The target is a TetR/AcrR family transcriptional regulator from Alphaproteobacteria.

Target sequence: MPRSAERTRRQILDAAYELFYRKGFSRVGVDEVAAFAGLTKRTFYYHFTSKDELLGSVLALHSELSLARIRKYEDRYSGSADEIIDVLFSELARWSAKPGWAGAGFTRIVMELADLPGHPARAIAHRHKAAVEAWWASLLENAGISAPLERAREVVLLMEGATALILIHGDRTYAKAACQAAKKLAGESSPTASTCTCRHASSRRSRSSAKRS

Starting binder: MESFKEALKKILKDIDEDDFEETYKALKELLKKFREEHDDEKEEKKFKEYIYKQLIEYGYPRYLARIYYNALMDDDDDDDSFDAALLMYSLL

The two are predicted to dock like this:
């Protein structure tokens, strides 16, 4: 059973995430977080010394829970690369239609810290997004993609870009456009795309494989 | 109705706040039983709204309560809506 102080700290973190997601980090004050959590300002300061410390703790908790969750779901996303990409971009579109949707929370919050390169929340977000990219790479590798790290980077670019433009334009067809672009890029890396002919022809470079290529 | 309200309170009391998936499964099972005993969409909607209110009263974050509510309103047997929202929040 968690201690009372530990439960209160968790309540503050959950309240803060909701407010930061909805309104952004800069426009949310400590008083607002405490009030939304149903706590006094004194109780808030018992747990956190500043809004910046709070933000770091919020993102760290959500990253930890999120990464554990996506690891549990890895087997759910199997099949061809096209099928995986179709499903996940379709889920982006459905997510963007939900009441209260405000775009990519990690991305939006961290962009407010652009003038603070040493802020702890930036390091947390960096590690989180790197882990999400690695998760995509694992899915694509299991689907037979020969350059899964490069393709995962491209998919993440397209998914983040689609999310931003859906928010800006109010147009969910950006998810479909990004999906189509992602599938084209993955198709260029398929085993049937070229590697067999190029790699045999270019064994002359250090070469050490069907072509290498 | 009152037995279902008591069952809901037990679910929220007994399941730790950190297992969102366990909570959703329990809520879904409870709603399925409610539908088997109540053949009235107005009563079902009232119960779903009661679930949402109780989640808030028990201290669940509002964004999470919305995810639960939306998933229960859309389709009780469709885990895709809950999982999709939770996954997208995790990725983005």
């Amino acid at each position: 059973m968690p201690r009372s102080a530990e439960r209160t700290r968790r309540q503050i973190l959950d309240a803060a995430y909701e407010l930061f997601y909805r309104k952004g980090f800069s426009r949310v004050g400590v008083d607002e977080v405490a009030a939304f959590a149903g706590l006094t300002k004194r109780t808030f300061y018992y747990h956190f010394t500043s809004k910046d410390e709070l933000l770091g703790s919020v993102l760290a908790l959500h990253s930890e829970l999120s990464l554990a969750r996506i690891r549990k779901y890895e087997d759910r996303y199997s099949g061809s690369a096209d099928e995986i990409i179709d499903v996940l971009f379709s889920e982006l579109a459905r997510w963007s239609a939900k009441p209260g949707w405000a775009g990519a929370g990690f991305t939006r919050i961290v962009m407010e810290l652009a003038d603070l390169p040493g802020h702890p929340a930036r390091a947390i977000a960096h590690r989180h997004k790197a882990a999400v990219e690695a998760w995509w790479a694992s899915l694509l590798e299991n689907a037979g993609i020969s350059a899964p790290l490069e393709r995962a980077r491209e998919v993440v670019l397209l998914m983040e870009g689609a999310t931003a433009l859906i928010l800006i334009h109010g147009d969910r067809t950006y998810a479909k456009a990004a999906c189509q672009a992602a599938k084209k890029l993955a198709g260029e890396s398929s085993p049937t795309a070229s590697t067999c002919t190029c790699r045999h022809a270019s064994s002359r470079r250090s070469r050490s494989s069907a072509k290498r290529s | 109705m009152e037995s279902f309200k008591e069952a809901l309170k037990k679910i929220l009391k007994d399941i730790d706040e950190d297992d969102f998936e366990e909570t959703y499964k329990a809520l879904k099972e409870l709603l399925k039983k409610f539908r088997e005993e109540h053949d009235d969409e107005k009563e079902e909607k009232k119960f779903k709204e009661y679930i949402y209110k109780q989640l808030i009263e028990y201290g669940y974050p509002r964004y999470l309560a919305r995810i639960y509510y939306n998933a229960l309103m859309d389709d009780d047997d469709d885990d895709d809506s809950f999982d999709a929202a939770l996954l997208m929040y995790s990725l983005l």

All structures and binding effects here are computed rather than measured, and may be mistaken.

We begin with M to L at position 88 of the binder, where the helical methionine rests against the target's E91, L92 and W95. Computed binding stays about level. Leucine keeps those neighbors and adds M159, so either hydrophobic side chain seems to fit. We keep the starting design.

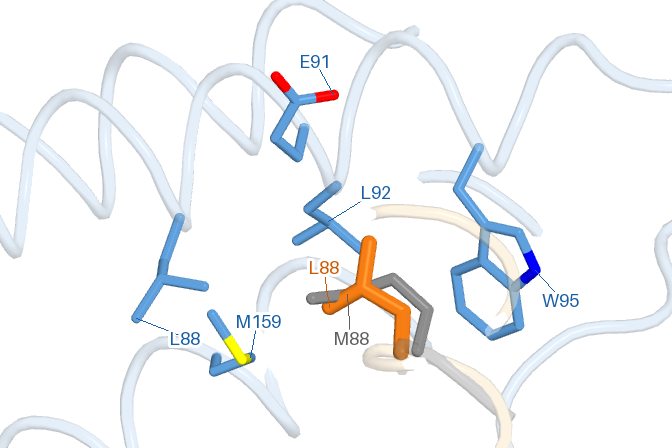
M to L at position 88 beside the target's L88, E91, L92, W95 and M159, with the old side chain gray, the new one orange and target residues blue. Here and below, any dashes link polar atoms that lie close in one sampled model; the text goes by what most predictions agree on, which may be fewer bonds.

Round two combines L to V at position 8, R to I at position 66 and Y to S at position 89. The binder's L8 has no steady target contact, R66 forms a salt bridge with the target's E18, and Y89 lies against its Y21 and W95. The combination is predicted to bind worse and cannot be placed reliably on the target. Losing the salt bridge or aromatic packing could be responsible, but we cannot separate the substitutions.

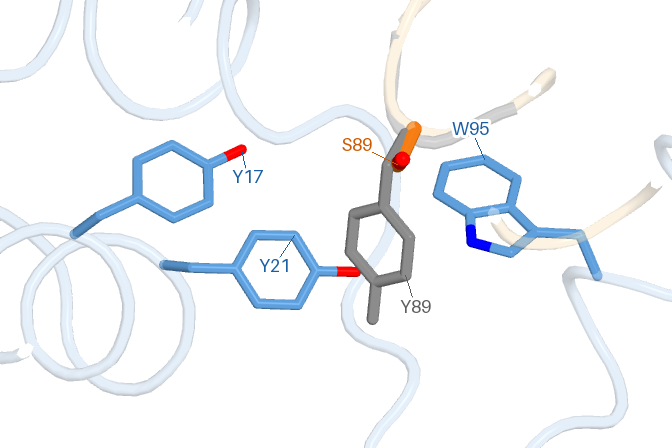
Y to S at position 89, with the target's Y17, Y21 and W95.

Next is L to V at position 91. This leucine sits against the target's I70, V132 and W135, and its backbone hydrogen-bonds to K129. The prediction hardly moves. Valine keeps V132 and the backbone bond while losing I70 and W135, so a shorter hydrophobic residue appears tolerable. Leucine stays.

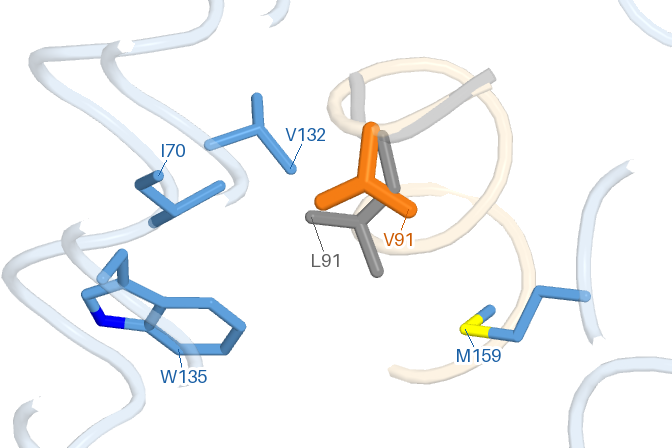
L to V at position 91, with the target's I70, V132, W135 and M159.

Round four tries E to K at position 6, a first-helix residue with no lasting target contact. Predicted binding is essentially unchanged. Lysine finds no partner either, probably explaining why the charge reversal matters little, and it is dropped.

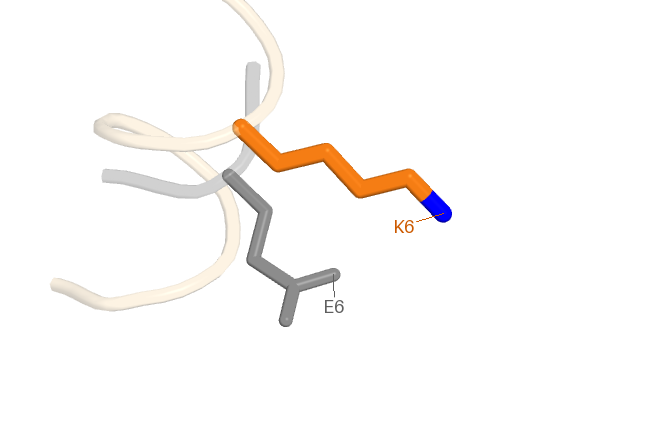
E to K at position 6, with no target residue near enough to draw.

Now take L to W at position 92, the binder's C-terminus. The leucine nestles among the target's W95, A104, M159 and E160, while its backbone hydrogen-bonds to G105, F106 and K129. Computed binding goes down, and no dependable pose emerges. Tryptophan is probably too bulky for this pocket and may pull the backbone from its partners.

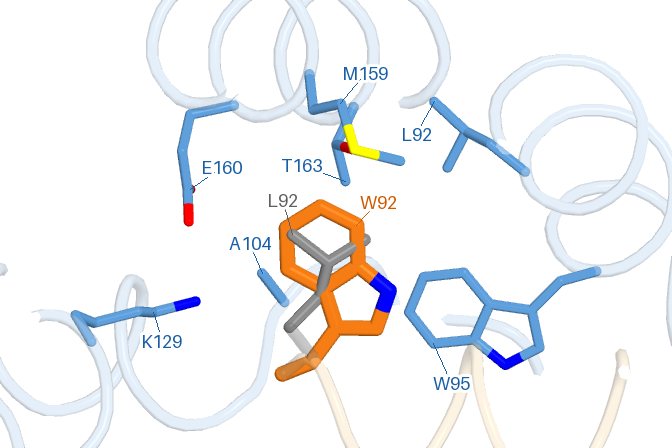
L to W at position 92, with target residues including W95, A104, K129, M159 and E160.

Round six is E to Y at position 21, in the second helix, where glutamate hydrogen-bonds to the target's Y73. The two designs finish roughly even in the prediction. Tyrosine leans on R76 instead, and the binder's D18 and D19 pick up the target's K72, perhaps offsetting the lost bond. We retain glutamate.

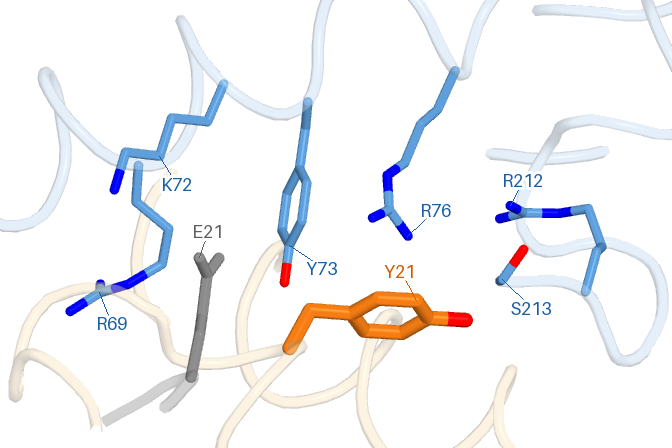
E to Y at position 21, with the target's R69, K72, Y73 and R76.

Then comes L to E at position 86, a leucine of the C-terminal helix lying against the target's R69. This variant comes out behind in the prediction, with its placement uncertain. Glutamate might seem a natural partner for arginine, but this spot may need nonpolar packing along the arginine's long side chain.

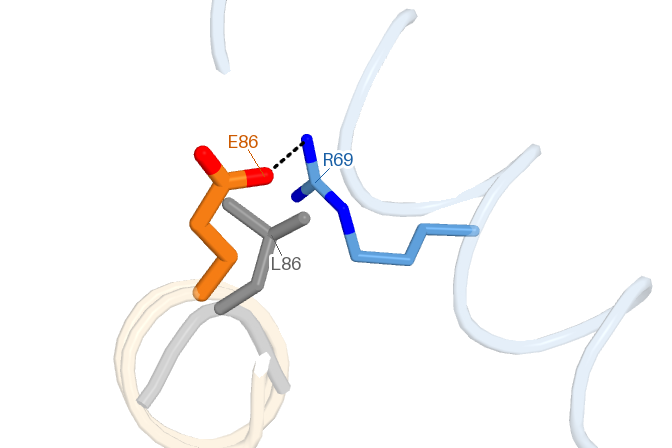
L to E at position 86, with the target's R69.

Round eight makes F to E at position 20, where the second helix's phenylalanine only grazes the target's R10 and R69. The design is predicted to bind better. The new glutamate forms a salt bridge with R69, and the binder's E21 gains one with R76. An acid apparently suits this basic patch better than an underused ring. This becomes the best design so far.

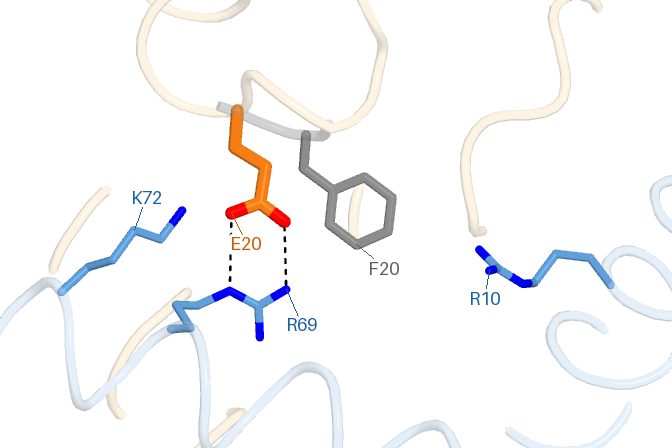
F to E at position 20, with the target's R10, R69 and K72.

On that background we revisit M to L at position 88. Methionine now touches the target's L88, E91, L92, W95 and M159. Computed binding goes up, and the substitution is carried forward. Leucine keeps all but the target's L88, while elsewhere contacts come and go, including a new salt bridge from the binder's E17 to the target's R10. The local contacts do not explain the gain, but the contrast with round one suggests that background matters.

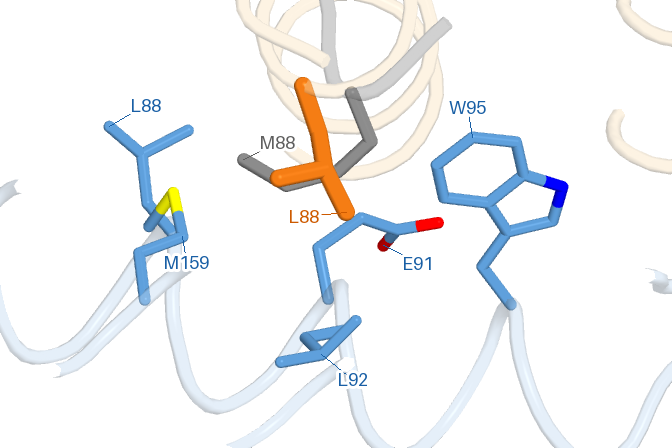
M to L at position 88, with the target's L88, E91, L92, W95 and M159.

Round ten joins R to K at position 62, Y to T at position 63 and A to N at position 84. The binder's R62 forms a salt bridge with the target's D14 and touches E18 and F36. Its Y63 meets the target's Y17 and R69, and its A84 meets E91. Together they come out behind the best design so far in the prediction. Lysine loses D14 and F36, threonine shifts to E18 and W95, and asparagine adds a hydrogen bond to Y77. The binder's R66 also loses its bridge to E18. The fourth helix's grip may have loosened, though no single substitution can be blamed.

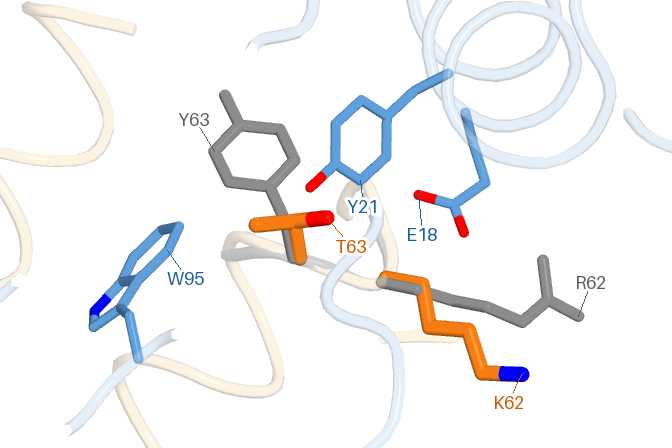
R to K at position 62 and Y to T at position 63, with the old binder laid onto the new pose near the target's E18, Y21 and W95.

Round eleven brings Y to Q at position 68, D to V at position 83 and Y to S at position 89. The binder's Y68 has no regular target partner, D83 forms a salt bridge with the target's R76, and Y89 contacts its Y17 and W95. This set comes out ahead in the prediction and becomes the best design so far. Glutamine still has no steady contact, valine lies against Y73 and R76, and serine keeps only W95. The binder's E20 also gains bonds to the target's K72 and Y73. Better packing around Y73 may help, but credit belongs to the group. Since serine is acceptable here, round two's setback may stem from its other substitutions.

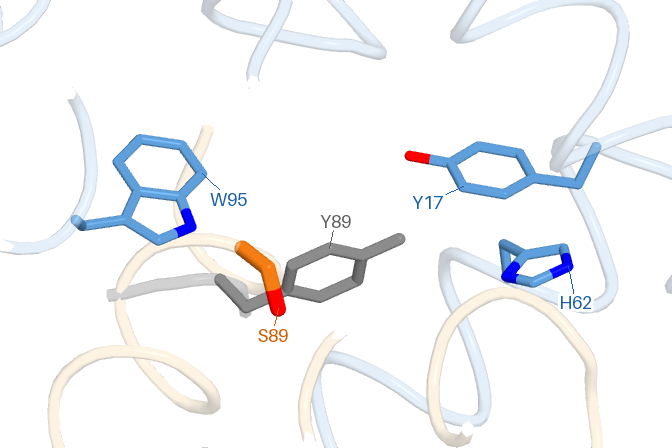
Y to S at position 89, with the target's Y17, H62 and W95.

Next we combine I to V at position 56, E to R at position 57 and A to I at position 65. These residues, in the third and fourth helices, make no sustained target contact. Computed binding goes down sharply, leaving no trustworthy pose. Interface contacts offer no explanation, though the binder's own fold may be disturbed.

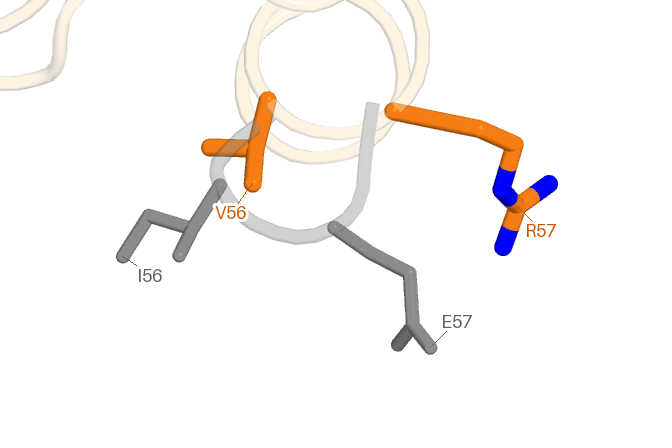
I to V at position 56 and E to R at position 57, with no target residue within drawing range.

Round thirteen is D to E at position 14, in the binder's first helix and without a steady target partner. Predicted binding is much the same. Glutamate preserves the charge and likewise stays clear of the target, so we leave aspartate in place.

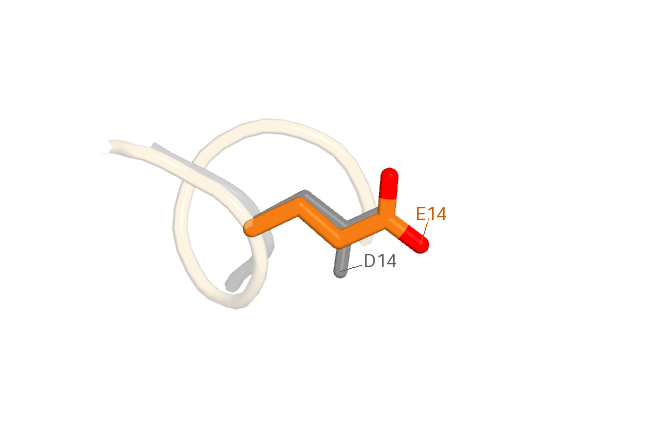
D to E at position 14, with no target residue close enough to show.

Now we try A to I at position 65 alone, replacing an alanine that does not engage the target. It is predicted to bind far worse. Isoleucine makes no steady contact either, yet the binder's E17 loses the target's R10 and its E21 loses Y73. The larger, branched side chain may crowd the binder's helices, and this substitution could account for round twelve's drop.

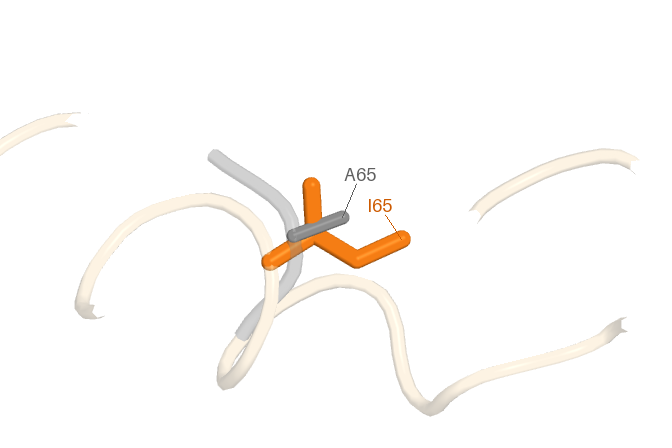
A to I at position 65, with no nearby target residue to draw.

Round fifteen tests P to M at position 61, a loop proline just before the fourth helix that only brushes the target's D14. The variant falls far behind in the prediction and has no reliable placement. Proline's rigidity probably matters more than its contact, helping to position the binder's R62 and Y63.

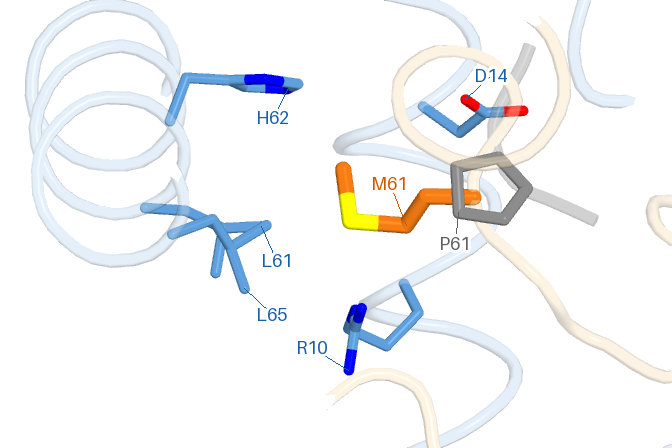
P to M at position 61, with the target's R10, D14, L61, H62 and L65.

The best design overall is therefore round eleven's, carrying E20, Q68, V83, L88 and S89. It is predicted to bind far better than the start, with a confidently modelled interface.

Final binder: MESFKEALKKILKDIDEDDEEETYKALKELLKKFREEHDDEKEEKKFKEYIYKQLIEYGYPRYLARIQYNALMDDDDDDDSFVAALLLSSLL

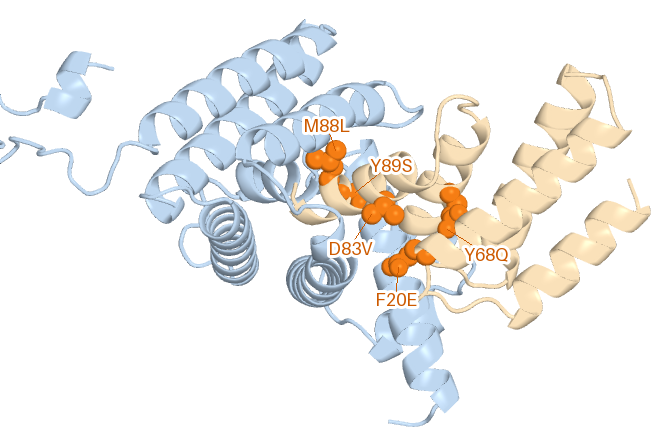
The final complex, with the target pale blue, the binder pale orange and side chains that differ from the start as orange spheres.

So what does this target want? The predictions favor a C-terminal helix whose hydrophobic residues at 87, 88 and 91 cover the target's I70, W95, V132, W135 and M159. It ends in a leucine at 92, whose backbone bonds to the target's G105, F106 and K129. They also favor nonpolar side chains at binder positions 86 and, less certainly, 83, against the target's R69, Y73 and R76, while 89 can be small.

Around that core, the modelled interface pairs acids at binder positions 17, 20 and 21 with the target's R10, R69, K72 and R76, with the clearest evidence at 20. The binder's R62, Y63 and R66, facing the target's Y17, E18 and F36, look worth keeping, although they were changed only in groups. The predictions argue against tryptophan at 92, an acid at 86, extra bulk at 65 and giving up the proline at 61, the last two showing that residues with little or no target contact can still matter greatly.